The binding site on this bacterial DUF3224 domain-containing protein posed a mixed chemical problem. Its strands placed glycines and small polar residues among lysines, glutamates and tyrosines, with a methionine on a nearby loop, so a binder had to cover nonpolar surface while accommodating charges of both signs. All complexes here were modelled, and every outcome was a prediction drawn from them, not a measurement.

Target sequence: MNLKVITMGDKIADFELKHRGSSFSEGENGKLIEVSDWETEGDNEVYGAVYGSLTVVHDINDPDAKTGEIRWAGEGFSPDGTKTIGFQSGTWKMSGNHEWELSMKGRDSKEGDVYTESKIALNTLTWTGTVYKG

Starting minibinder, 86 residues: DEELEELYRAVAKELRKYARLARSEKQFREAYKRILAYIEYAAFVYAEDHGISPEEAMRRHREVKRRIKRLFERELRRVRRRLARQ

Co-folded model of the target and the binder:
């Protein structure tokens, strides 16, 4: 078996997003669909003003789940007038009392393939993390 | 699983390289975080390639993360000793 050459991606940007609201709907088989909305509190150094939504599906029969799947869709508006559209998907896991670590990968129109590692804390309604080149 | 062993060998090689080159404990801890992020990314690629859920892929990569954590702890002690001699 040949060893693969591993090239770990460089950091693109750190980010901080604030929660702005959530919408909830009932899915099939006892699922609760949560779409939370997030935005920067100023310009991100790479992506500008960022707005987007994180989708999480919860289960009425497993309210204490420690992991789950997530999807992100969003856009950024840079001061120079360019617009970025991005999508990522991945997982969350509980890392503390109402705190979650998130891991995602996807793509955006500015950087191509990307992945993120991040954390959401309910007590501050803040999502912080790092985007890496995929 | 041969892919998982290949992944471990590659990330372990990178971690050992950073242990030799780090100029501070902080720099080495940052390298470790970057390696963990890469393992998570690799798990998602694995999920796509094998047609399994991201959660199942993350479960299958759990042992890689445990092994790299143990290596990190050993290498951190070596880094600390090297830096103390400076």
């Amino acid at each position: 078996m040949n060893l693969k050459v591993i090239t770990m991606g460089d950091k693109i940007a750190d980010f901080e997003l604030k929660h702005r609201g959530s919408s909830f709907s009932e899915g099939e088989n006892g699922k609760l669909i949560e779409v939370s909305d997030w935005e920067t509190e100023g310009d991100n150094e790479v992506y500008g003003a960022v707005y987007g939504s994180l989708t999480v599906v919860h289960d009425i029969n497993d309210p204490d789940a420690k992991t789950g799947e997530i999807r992100w869709a969003g856009e950024g508006f840079s001061p120079d007038g360019t617009k970025t559209i991005g999508f990522q998907s991945g997982t969350w896991k509980m890392s503390g009392n109402h705190e979650w670590e998130l891991s995602m990968k996807g793509r955006d129109s500015k950087e191509g393939d990307v992945y993120t590692e991040s954390k959401i804390a309910l007590n501050t309604l803040t999502w912080t993390g790092t985007v890496y080149k995929g | 699983d041969e892919e998982l062993e290949e992944l471990y060998r590659a990330v372990a090689k990178e971690l050992r390289k950073y242990a030799r080159l780090a100029r501070s404990e902080k720099q080495f801890r940052e390298a470790y975080k970057r390696i963990l992020a890469y393992i998570e990314y690799a798990a998602f690629v694995y999920a796509e390639d094998h047609g399994i859920s991201p959660e199942e892929a993350m479960r299958r990569h759990r042992e890689v993360k445990r092994r790299i954590k143990r290596l990190f702890e050993r290498e951190l002690r070596r880094v600390r000793r090297r830096l103390a001699r400076q």

The binder lay against the site mainly through helix 2, with helices 1 and 3 also touching it. Each design was made from the baseline, the best sequence up to that point, and compared with it.

The first design was E14Y/R34M/F44H. Binder E14 had grazed target I6, R34 had hydrogen-bonded to the backbone of target M8 and G9 and paired with D10, and F44 had covered target G90, S103, M104 and K105. By the model, the design was far less likely to bind. No reliable complex emerged, and no single substitution could be blamed.

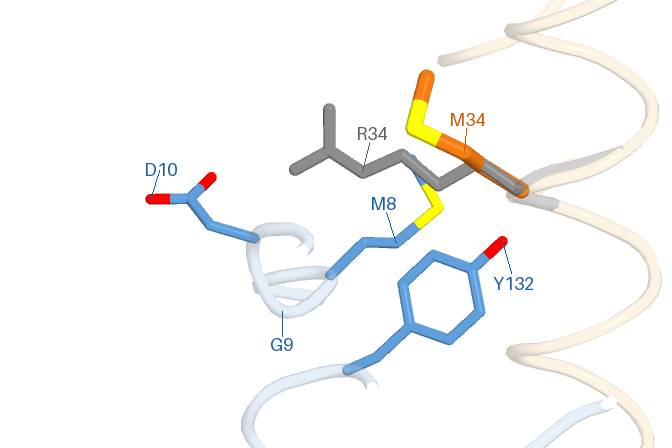
R34M is overlaid on the baseline pose, with the old side chain gray, the new one orange, and target M8, G9, D10 and Y132 blue. Here and below, any dashes link polar atoms that lie close in one sampled model; the text follows the consensus of the predictions, so the two can differ.

In R9E/Y38F/Y41R, binder R9 had lacked a steady partner, Y38 had rested on target I6 and M8, and Y41 on target K105, Y115 and G134. Predicted binding became far less likely, with no dependable placement. An arginine beside target K105 may have been repelled.

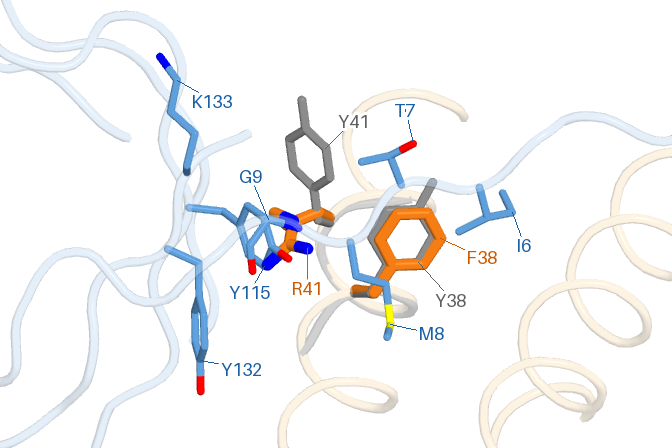
Y38F/Y41R is overlaid on the baseline pose near target I6, M8 and Y115.

F44L alone changed the helix 2 residue lying over target G90 and S103 to K105. The model found this design far more likely to bind, and it became the baseline. Leucine kept contact with target G90, M104 and K105, suggesting that a smaller aliphatic group fitted against these strands better than a rigid ring.

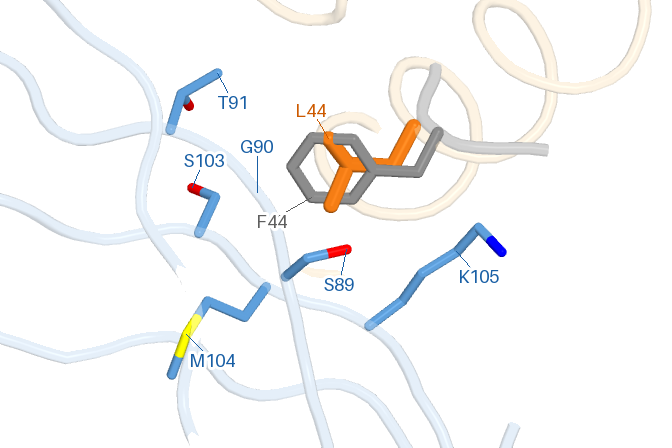
F44L is shown against target G90, S103, M104 and K105.

Y38H/Y41I replaced the binder tyrosines that met target I6 and M8, and target K105, Y115 and G134, respectively. Binding was far less likely in the model, which could not settle the complex. Both smaller side chains may have given up useful packing surface.

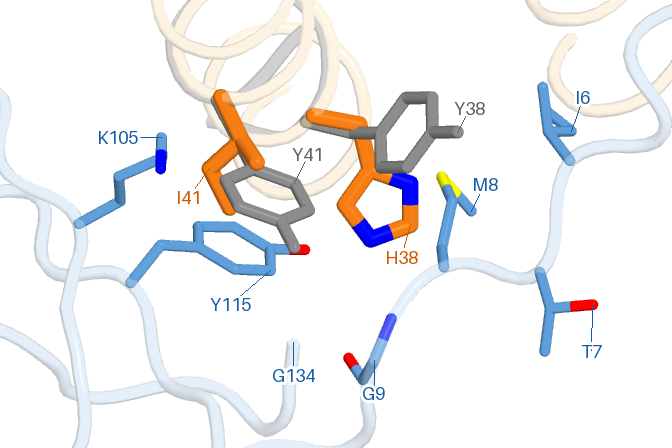
Y38H/Y41I is overlaid on the baseline pose near target M8, K105 and Y115.

E55D/K65G altered helix 3. Binder E55 had hydrogen-bonded to target T67 and the G68 backbone, close to the like-charged E69, while binder K65 sat near target K93. The pair was predicted to be far less likely to bind. D55 still bonded to target T67 but kept an acid beside E69, and G65 had no steady contact. Glycine may also have loosened the helix.

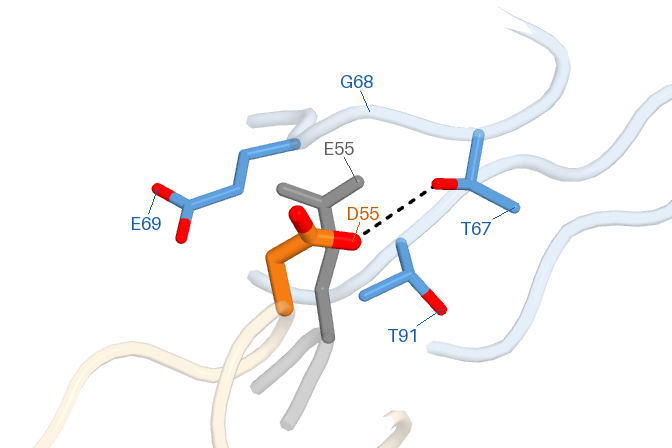
E55D is shown beside target T67, G68 and E69.

Before Y18F/A37F/Y41V, binder Y18 had touched target M8, A37 had nestled against target E117 and Y132, and Y41 had occupied its patch around target Y115. The modelled chance of binding fell sharply, and placement was uncertain. Phenylalanine may have been too large for the alanine's space, although losing Y41 could also explain it.

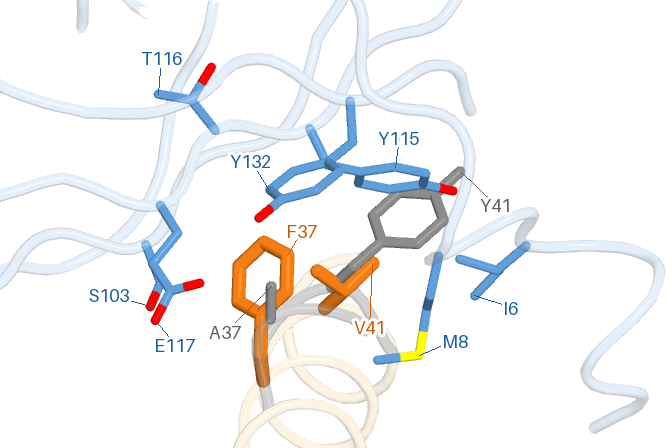
A37F/Y41V is shown near target Y115, E117 and Y132.

E6F/R34L/Y41M changed a glutamate that brushed target L3, the arginine paired with target D10, and the tyrosine on target K105 and Y115. This design was also far less likely to bind, by the model. Without a trustworthy complex, the cause stayed unresolved.

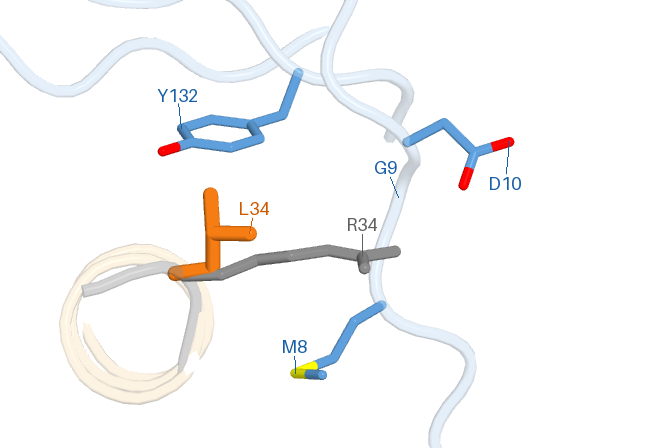
R34L is overlaid on the baseline pose near target M8, G9 and D10.

E55I/R62E replaced the binder acid near target T67, G68 and E69, along with an arginine that had no steady partner. The model judged binding more likely, and both substitutions entered the baseline. I55 lay against all three target residues, E62 just reached target K93, and binder E40 gained a salt bridge to that lysine. Less charge repulsion was a plausible reason, though neither substitution was tested alone.

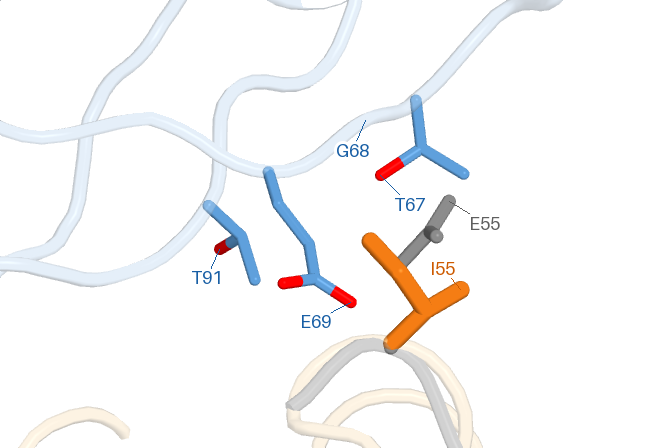
E55I is shown against target T67, G68 and E69.

E14D/R34H followed. In this baseline, binder E14 had no steady contact, while R34 engaged target G9, D10 and Y132. The predicted likelihood of binding was about the same, so the baseline stood. H34 kept target G9 and Y132, touched M8 and hydrogen-bonded to Y115, perhaps offsetting its lost salt bridge.

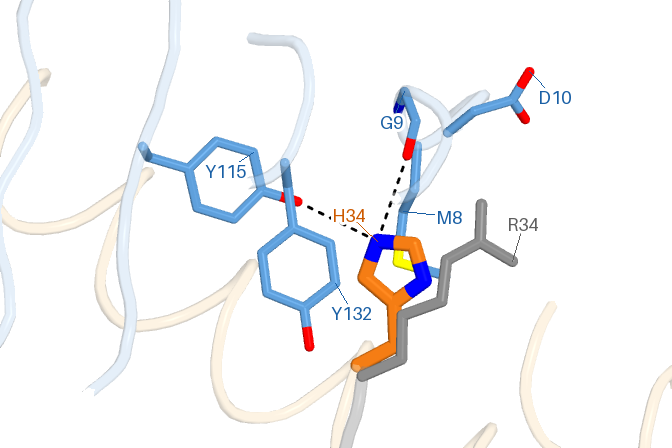
R34H is shown among target M8, G9, Y115 and Y132.

R34D/E40N/A42Q changed that same arginine, the noncontacting A42, and binder E40, which had paired with target K93 and bonded to S103 near the like-charged E117. Modelled binding became far less likely. The binder shifted, with D34 meeting target V5, N40 bonding to target S103 and E117, and Q42 finding no partner. Binder Y18 and I35 left target M8, so the altered seating may have been costly.

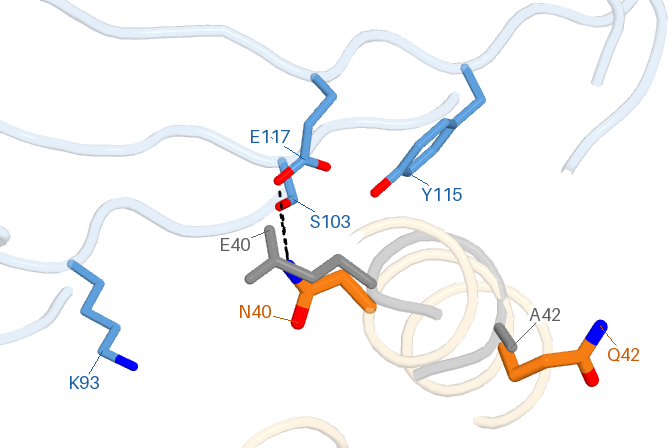
E40N/A42Q is shown with target K93, S103 and E117.

E14Q/R34D combined an amide at the unengaged binder position 14 with reversal of the charge facing target D10. The model saw little change in the chance of binding, and the pair was not kept. D34 formed a salt bridge with target K11 and a hydrogen bond to Y132, while Q14 lay on target I6 and M8. These contacts apparently made up for those lost.

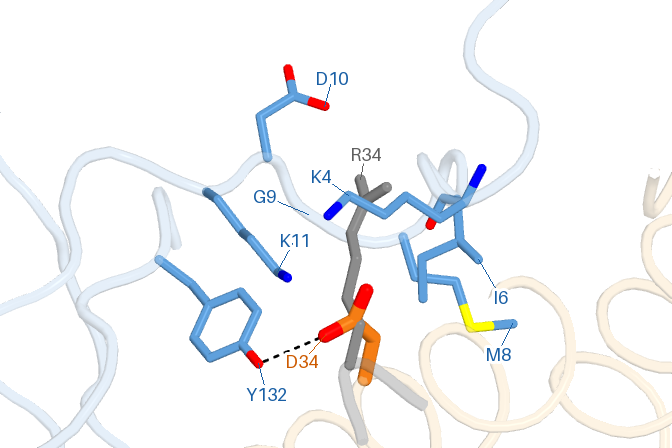
R34D is shown near target D10, K11 and Y132.

R34D/A42Q again removed the arginine from target G9, D10 and Y132, alongside an alanine that lacked contacts. This version was less likely to bind, by the model. Neither new residue held a steady contact, so the arginine's interactions seemed to go unreplaced.

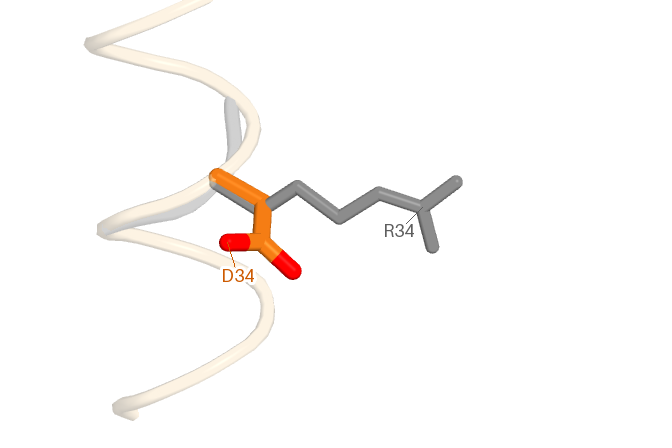
R34D is shown with the old binder overlaid on the new pose.

Y41W/K65Y enlarged the binder ring on target K105, Y115 and G134 and removed the positive charge near target K93. The prediction made binding far less likely and yielded no credible arrangement. Tryptophan may have been a poor fit, but its effect was not isolated.

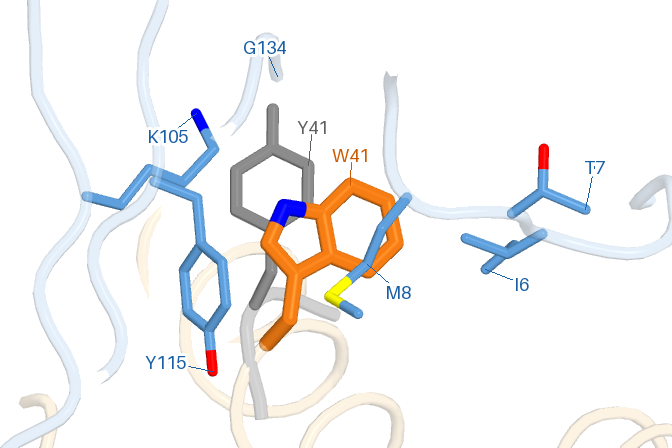
Y41W is shown near target K105, Y115 and G134.

E40N alone neutralized the binder acid lying among target K93, S103 and E117. It left the design less likely to bind in the model. N40 hydrogen-bonded to target E117 but lost K93 and S103, which probably outweighed the relief from repulsion.

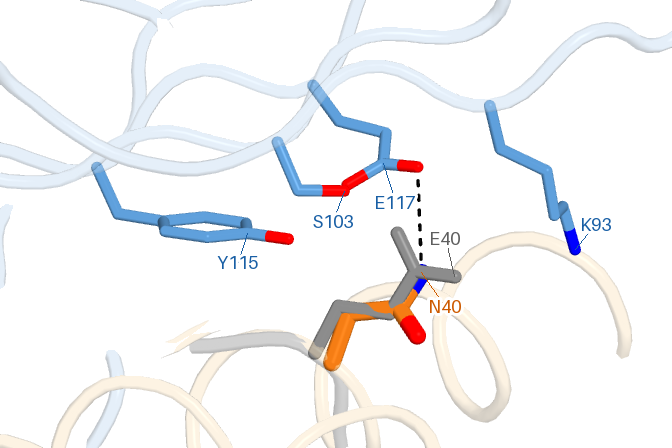
E40N is shown among target K93, S103 and E117.

E40Q/Y41M changed the same acid and the neighbouring tyrosine on target K105, Y115 and G134. The computed likelihood of binding dropped steeply. Q40 bonded to target S103 and E117, while M41 kept target K105 and Y115 but missed G134. Losing the ring, the salt bridge to target K93, or both could have been responsible.

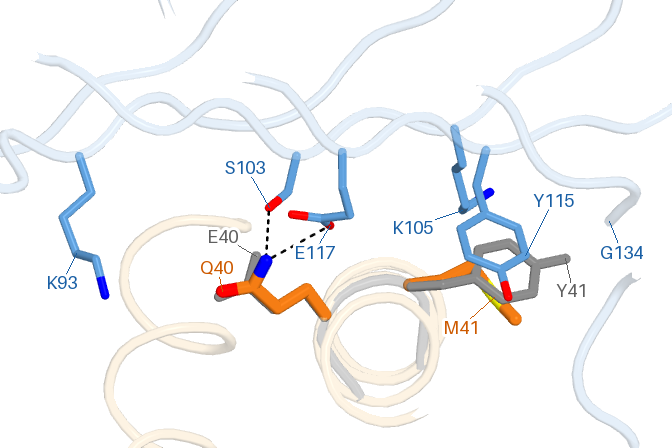
E40Q/Y41M is shown with target S103, K105, Y115 and E117.

E14Q/R34D/E40N replaced the unengaged E14 and the binder residues paired with target D10 and K93. By the model it was more likely to bind, and it became the baseline. Binder Q14 and V11 touched target M8, D34 hydrogen-bonded to target Y132, and N40 bonded to both target S103 and E117. Since E14Q/R34D had been neutral and E40N unfavourable, the gain depended on the combination, perhaps through a seating that suited all three residues.

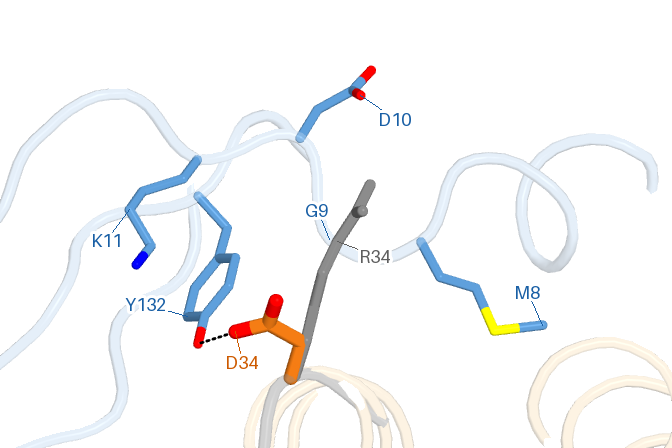
R34D is shown near target M8, K11 and Y132.

Y38D/Y41F/L44F altered the binder residues resting on target M8, Y115 and G90, respectively. The model rated it far less likely to bind and could not place it reliably. Restoring F44 undid an earlier gain, and an aspartate probably suited the nonpolar target M8 poorly. The value of the Y41 hydroxyl remained unknown.

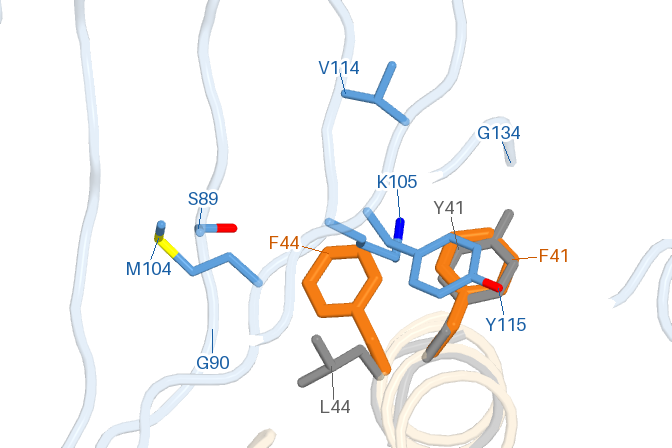
Y41F/L44F is overlaid on the baseline pose near target G90, K105 and Y115.

The best design overall carried E14Q/R34D/E40N/F44L/E55I/R62E. It had a confidently modelled interface and was predicted to be far more likely to bind than the start.

Final sequence: DEELEELYRAVAKQLRKYARLARSEKQFREAYKDILAYINYAALVYAEDHGISPIEAMRRHEEVKRRIKRLFERELRRVRRRLARQ

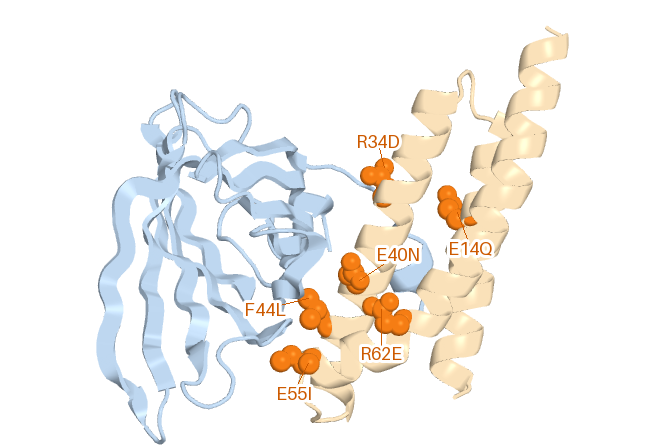
The whole final complex is shown with the target pale blue, the binder pale orange, and side chains that differ from the start as orange spheres.

The predictions favoured an interface carried by binder helix 2, most clearly with leucine rather than phenylalanine at position 44, over target G90 and S103 to K105. They also favoured keeping a small A37 against target E117 and Y132, Y38 on target M8, and Y41 on target K105, Y115 and G134. Every design that replaced Y41 fared far worse, although none changed it alone. On helix 3, the preferred pair was a nonpolar I55 beside target E69 and an acidic E62, which ended in a salt bridge with target K93.

The other polar positions worked as a set: binder Q14 on target M8, D34 bonding to target Y132, and N40 linking target S103 and E117. The predictions argued against introducing N40 alone or removing R34 without replacement contacts and, less directly, against a bulky residue at 37, glutamine at 42 or glycine at 65.